Biochemist: The target is a glycosyl transferase family 1 domain-containing protein from Burkholderiales, possibly just one domain.

Target sequence: MRLVYPAAGYPHKNHKLLADINPKLDSAWPIDSLKLTVPVENNPAPDVSWIACVGFLSATEMIRAYGEVDALLFLSTDESYGFPLVEAMFMGLPIVCPDLPYAHALCADGAIYFDPCSIVSLRAAIETLHIRLSAGWWPDWSVQMREIPKDWDVVADAMIAVACKNLKH

Starting minibinder, 69 residues: MPFYFLYFQFAVENFSDEFQKYVKEGLKAAKKIKKDSDNEENKEDLYEFFEDFIKEVFKYAKKNGIYLY

Co-folded model of the target and the binder:
């Protein structure tokens, strides 16, 4: 599987969990690649063969990255909004994310959850994802995404409505 | 890009005092779409607005210790 984790190198983004991977057993993971959006010098696990640090990606580059992967991996222990979760749901991607209130609020029963303090739990979630995709399962995000505008005219109406409620004249 | 709207909504609802100028720019671009939603130049203008707006959202969030990614 090809995965992406879009996050800057802040401590709460929990890249350090990946350092608990045993690099001698990295081939046992059903992962072909994991892209991290941090500089190469900030790679948390440089001896793991399938981790690639691709640096900062622009908004356009992130859209392309979502189109090139099989799932979003998300490791963060604390989120104000969780934009990558919402973006991945909009793109129709499977999600592996922490078993925490912020993630449940966004993804509900659609994501595969793991304990953000346990590499064993993360491994089990990745195996669950692999088994489900191999069996032809795909997530259905239609409930989570029903309020997001889908065309230019509806986007414009929504922008006007939100702006009119919040502009100061 | 419809999902770029999420950044606009988030910033308007949470950063409204600091983002008044950018909200006015977005409103202008959105009104052009309403006048002629098949106009490719109007779509490009709204797309350029969103790209610049998202950069400002990330800059403001970083300055204030708010981690969007």
């Amino acid at each position: 599987m090809r995965l992406v984790y879009p996050a800057a190198g802040y401590p709460h983004k929990n890249h350090k969990l990946l350092a608990d991977i045993n690099p001698k057993l990295d081939s046992a993971w059903p992962i072909d690649s994991l892209k991290l959006t941090v500089p190469v010098e900030n790679n948390p696990a440089p001896d793991v063969s399938w981790i690639a640090c691709v640096g900062f990606l622009s908004a356009t580059e992130m859209i392309r990255a979502y189109g090139e992967v099989d799932a979003l991996l998300f490791l963060s222990t604390d989120e104000s909004y969780g934009f990558p979760l919402v973006e991945a749901m909009f793109m129709g991607l499977p999600i592996v994310c922490p078993d925490l209130p912020y993630a449940h609020a966004l993804c509900a029963d659609g994501a595969i959850y793991f304990d953000p303090c346990s590499i064993v739990s993360l491994r089990a979630a990745i195996e669950t994802l692999h088994i489900r995709l191999s069996a032809g399962w795909w997530p259905d995000w239609s409930v989570q995404m029903r309020e997001i505008p889908k065309d230019w005219d509806v986007v414009a109406d929504a922008m006007i409505a939100v702006a009119c409620k919040n502009l100061k004249h | 890009m419809p999902f770029y709207f999420l950044y606009f909504q988030f910033a308007v609802e949470n950063f409204s005092d600091e983002f008044q100028k950018y909200v006015k720019e977005g409103l202008k671009a959105a009104k052009k779409i309403k006048k002629d939603s098949d106009n490719e130049e109007n779509k490009e203008d709204l797309y350029e607005f969103f790209e610049d707006f998202i950069k400002e959202v990330f800059k403001y969030a970083k300055k204030n210790g708010i981690y969007l990614y």

Where is the site?

Structural biologist: It spans a patch around target I63, F83, E87 and F90, and a helical stretch including W152, M159 and V162. The binder covers it with two helices and its terminal loops. Every structure and outcome here is computed, not measured.

Biochemist: Does the binder lose or gain affinity in the trial of F3W with A30L?

Structural biologist: It loses a great deal of predicted affinity. Binder F3 starts against target I63, E87 and F90, and binder A30 against A156, M159 and I160. The variant has no reliable pose; either enlargement might crowd the interface.

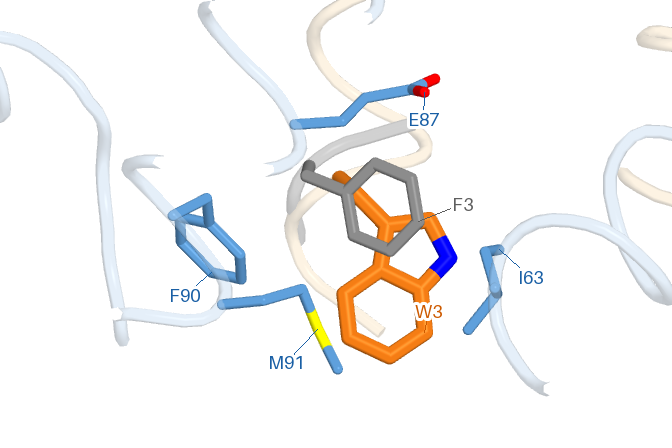
F3W near target I63, E87 and F90, with the old side chain gray, the new orange and target residues blue. The close-ups each come from a single predicted structure, whose polar contacts are dashed; the text counts only contacts that most of the models share.

Biochemist: Is F3M with L6M worth pursuing?

Structural biologist: Not for binding, which is predicted to be unchanged. Both methionines keep their predecessors' partners, including target V86 and I148 for position 6, suggesting that flexible hydrophobic chains can stand in here.

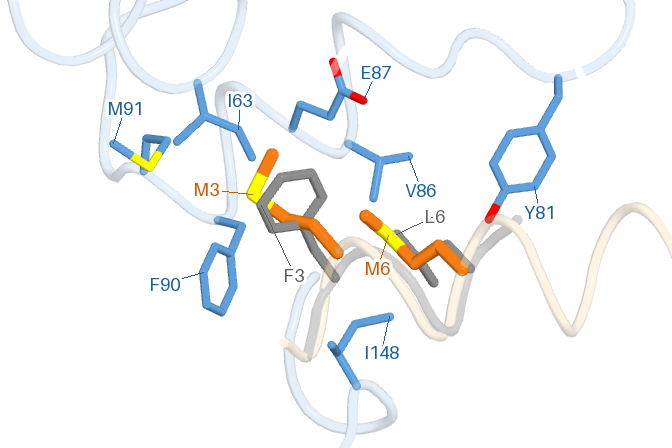
F3M and L6M among target I63, V86, F90 and I148.

Biochemist: Do F5Y and F10Y enhance binding?

Structural biologist: Yes, predicted binding is enhanced, making this the best design so far. In the first helix, Y5 retains target P149, A158 and M159 but loses V162. Binder Y10 retains target Y81 and F83 and adds a hydrogen bond to S80. Adding hydroxyls while keeping the rings may help, though neither substitution earns separate credit.

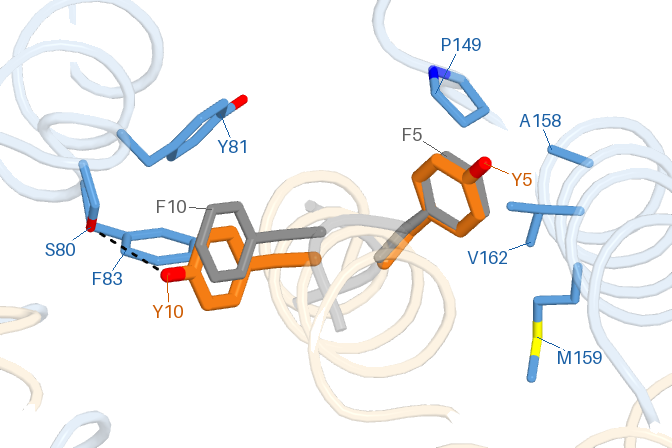
F5Y and F10Y with target S80, Y81, F83, P149 and M159.

Biochemist: Is that design a worse binder after Y5M and K43L?

Structural biologist: Yes, it is predicted to bind worse. Binder position 43 still meets target W152, while position 5 trades target P149 for V155. Losing a ring against proline may be the cost.

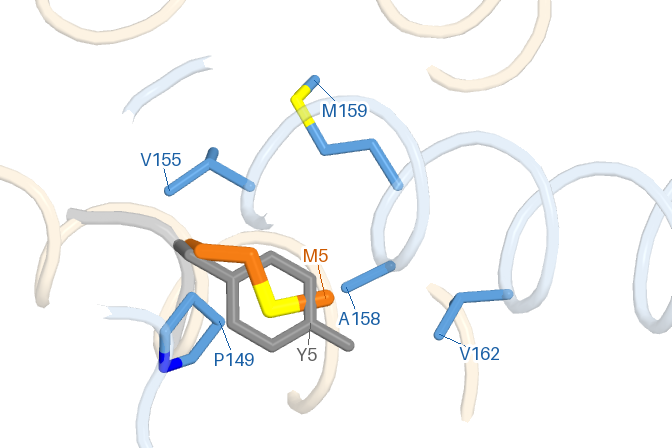
Y5M near target P149, V155 and M159.

Biochemist: What is the effect of P2K with S16T?

Structural biologist: Neutral, by prediction, so neither is kept. The loop lysine leaves target F90 and reaches D151, W152 and V155, while the threonine settles against target N166. The added contacts bring no evident benefit.

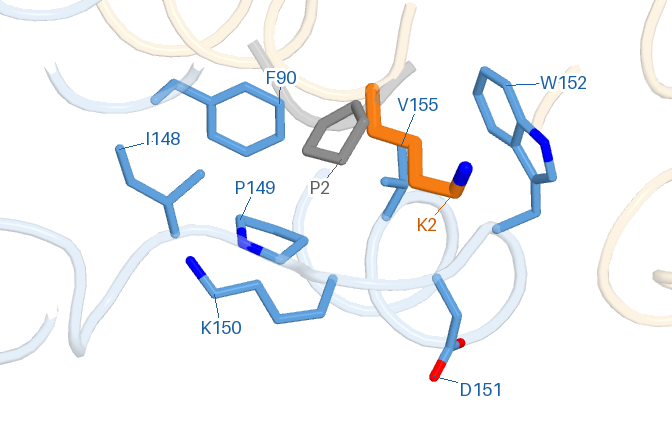
P2K near target F90, D151, W152 and V155.

Biochemist: Does P2I alone lose or gain affinity?

Structural biologist: It loses predicted affinity. Isoleucine keeps target F90 and exchanges K150 for I148 and P149, while binder Y4 loses target I63. Since lysine appears tolerated, the branched shape may be what unsettles this loop.

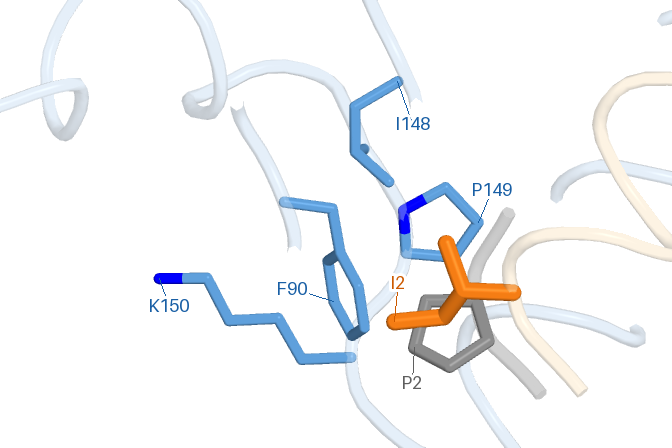
P2I beside target F90, I148, P149 and K150.

Biochemist: Is E13N with Y47M worth pursuing?

Structural biologist: Not for binding; the prediction hardly moves. Binder position 13 leaves target V162 and only grazes N166, while methionine keeps tyrosine's contact with target W152. Neither original side chain seems essential.

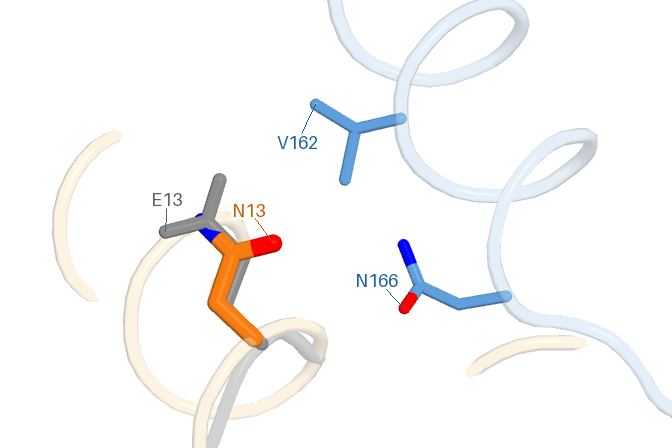
E13N near target V162 and N166.

Biochemist: Is binding enhanced by Q9K?

Structural biologist: No, modelled binding is essentially unaltered. Both side chains merely brush target V162, suggesting a peripheral position. Binder Q20 loses its hydrogen bond to the target's K168 backbone without apparent cost.

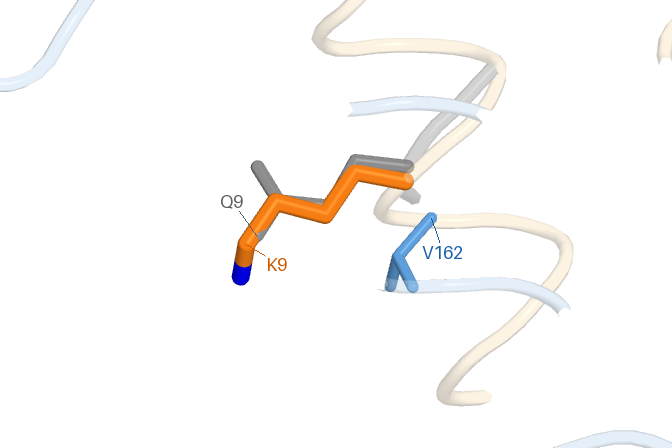
Q9K beside target V162.

Biochemist: Do M1S and F50L make a worse binder?

Structural biologist: Yes, predicted binding is worse. Binder M1 rests on target W152 and V155, whereas serine scarcely reaches the surface. In the second helix, L50 keeps target M159 but loses V155. Both plausibly reduce hydrophobic coverage, despite a new hydrogen bond from binder E51 to target T60.

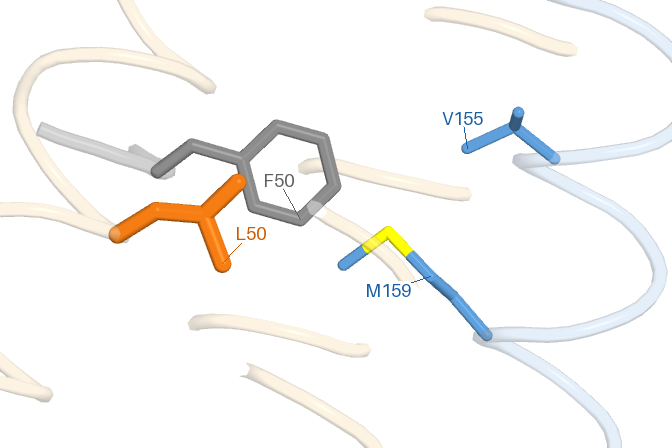
F50L near target V155 and M159.

Biochemist: What is the effect of K43N with F49A?

Structural biologist: Strongly negative, in the prediction. The original second-helix residues touch target W152 and M159 respectively, and the variant cannot be placed confidently. Removing the phenyl ring may leave a cavity, but asparagine could contribute too.

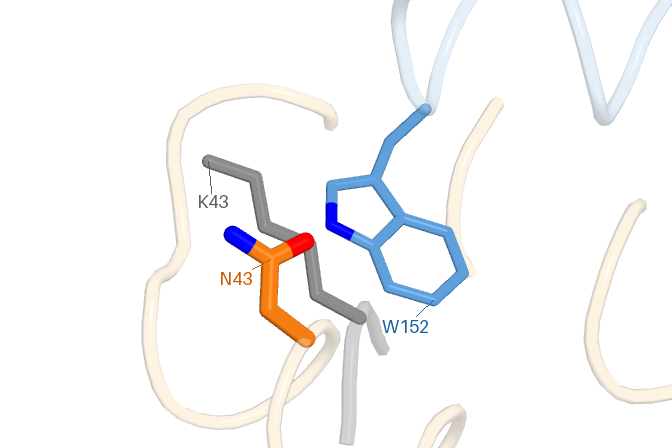
K43N beside target W152.

Biochemist: Does Q9N lose or gain affinity?

Structural biologist: Neither, as modelled. The shorter amide also just skims target V162, again suggesting that this position contributes little.

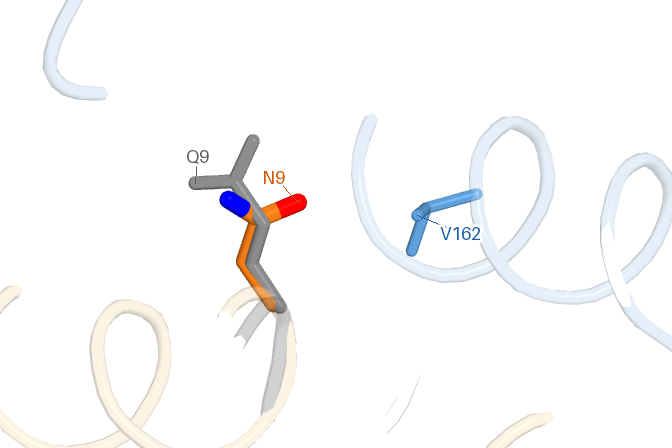
Q9N near target V162.

Biochemist: Is Y5V with V23I worth pursuing?

Structural biologist: No, it is expected to bind worse. Binder position 23 keeps target A163 and L167, but position 5 gives up target A158 and M159 while picking up V155. Valine probably lacks the ring's reach, and it is less comfortable in helices.

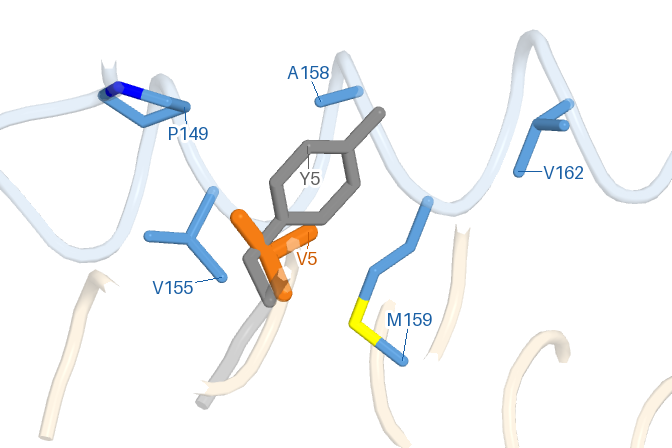
Y5V among target P149, V155, A158 and M159.

Biochemist: Do Y7F and Y10L enhance binding?

Structural biologist: No, predicted binding is greatly diminished, with no trustworthy pose. Phenylalanine lacks the hydroxyl that binder Y7 offers target E87. Leucine removes both the ring against target Y81 and F83 and the hydrogen bond to S80. Either substitution could be responsible.

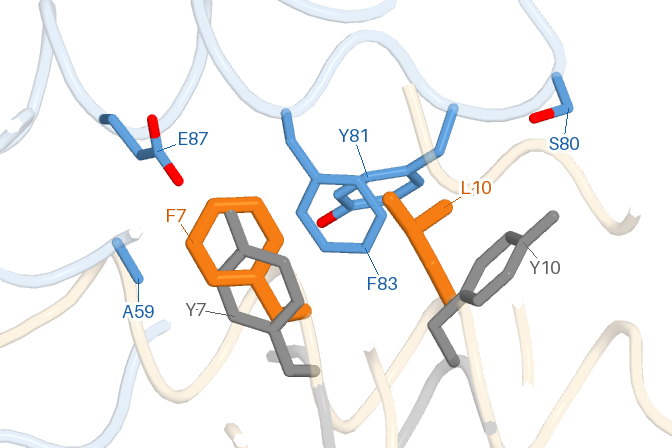
Y7F and Y10L, laid onto the earlier design's pose, with target S80, Y81, F83 and E87.

Biochemist: Is the binder worse after Y69R?

Structural biologist: No, it is predicted to bind better and becomes the best design so far. The terminal arginine keeps target P6, M62 and P84, loses packing against F83 and E87, and hydrogen-bonds to the L57 backbone instead of E87. Its long reach and hydrogen-bond donors may suit that backbone carbonyl.

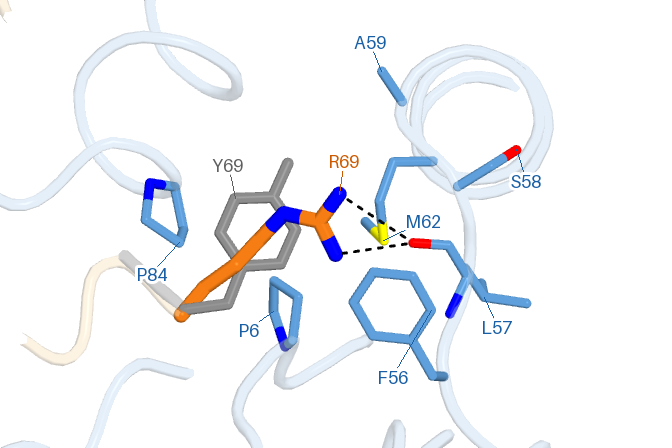
Y69R among target P6, L57, M62 and P84.

Biochemist: What is the effect of F49L with F50L on that design?

Structural biologist: Negative, by prediction. Binder position 49 loses target M159, and position 50 loses target V155. Binder R69 also swaps its backbone hydrogen bond for a salt bridge to target E87. The leucines may be too small to cover this hydrophobic surface.

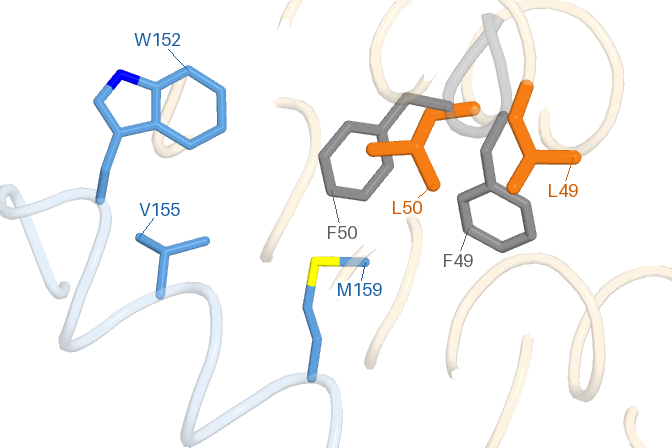
F49L and F50L near target W152, V155 and M159.

Biochemist: Does F8I with Y10F lose or gain affinity?

Structural biologist: Predicted affinity falls sharply. Binder position 8 loses target A163, and binder Y5 loses target M159. Position 10 keeps target Y81 and F83, and its S80 hydrogen bond is already absent in the best design so far. Disturbed packing may matter, but the contacts don't fully explain so large a drop.

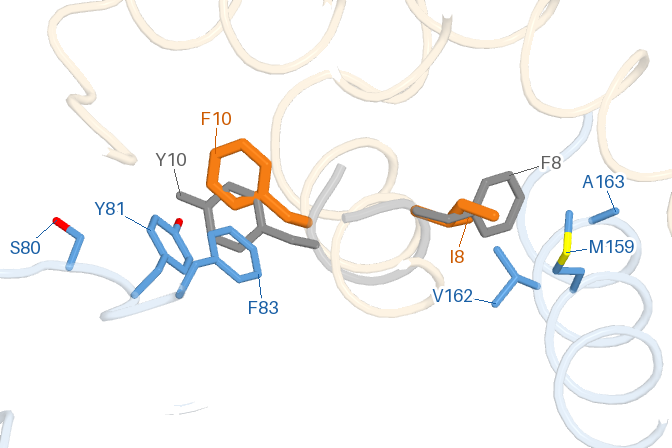
F8I and Y10F with target Y81, F83, M159 and A163.

Biochemist: Is Y5L worth pursuing?

Structural biologist: No, modelled binding is worse. Leucine retains target P149, A158 and M159 and adds V155, so lost partners cannot explain it. Together with the methionine and valine trials, this single substitution suggests a preference for a flat aromatic ring.

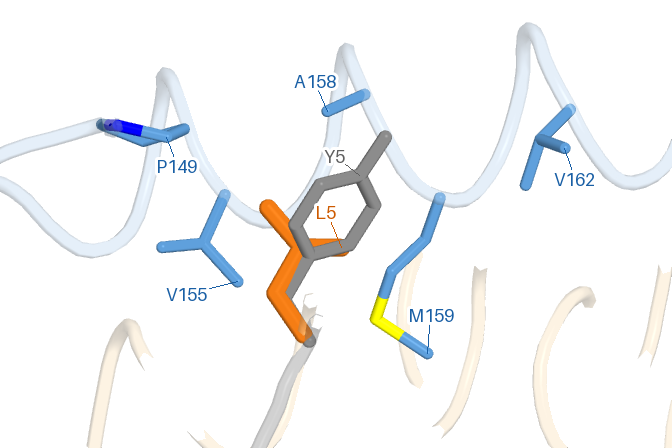
Y5L among target P149, V155, A158 and M159.

Biochemist: Is binding enhanced by F3Y with V12A?

Structural biologist: Yes, greatly in the prediction, and both are kept. Binder Y3 holds target I63, E87 and F90 and adds Y66 and M91. Binder A12 keeps target N166 but releases V162, which binder Y5 now touches. Tyrosine may fill its site better, or alanine may let the helix settle; this trial cannot separate them.

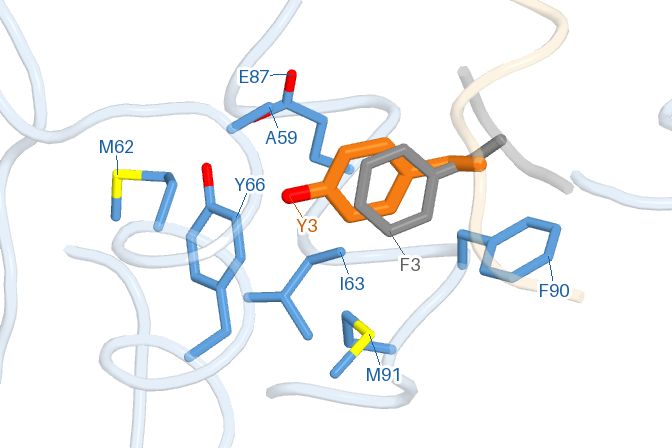
F3Y among target I63, Y66, E87, F90 and M91.

Biochemist: Which design is best overall?

Structural biologist: The one carrying F3Y, F5Y, F10Y, V12A and Y69R, predicted to bind far better than the start, with a confidently modelled interface.

Its sequence: MPYYYLYFQYAAENFSDEFQKYVKEGLKAAKKIKKDSDNEENKEDLYEFFEDFIKEVFKYAKKNGIYLR

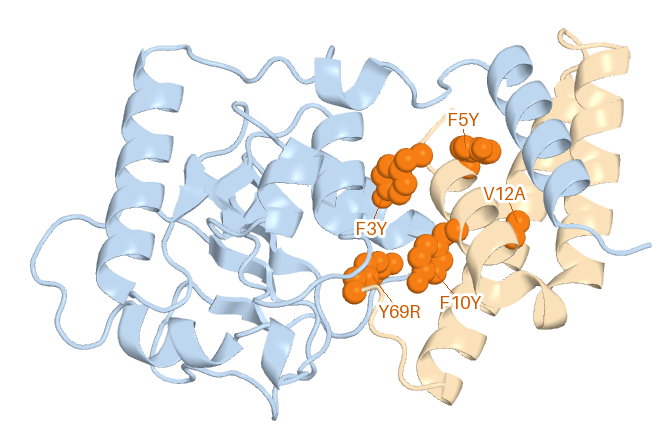
The final complex, with the target pale blue, the binder pale orange and side chains differing from the start as orange spheres.

Biochemist: What does this target want from a binder?

Structural biologist: The predictions favor aromatic coverage of both patches. Binder tyrosines at 3, 7 and 10 cover the region around target F83, E87 and F90, with Y7 hydrogen-bonding to E87. Binder tyrosine 5 and phenylalanines 8, 49 and 50 surround target M159. Single substitutions support tyrosine over leucine at 5, arginine over tyrosine at 69, and proline over isoleucine at 2. The other preferences, including alanine at 12, rest on paired changes.

Binder positions 9, 13, 16 and 47 appear tolerant of the substitutions tried. The predictions argue against shrinking the rings around target M159, against pairing F3W with A30L, and against replacing the binder's tyrosines at 7 and 10 together.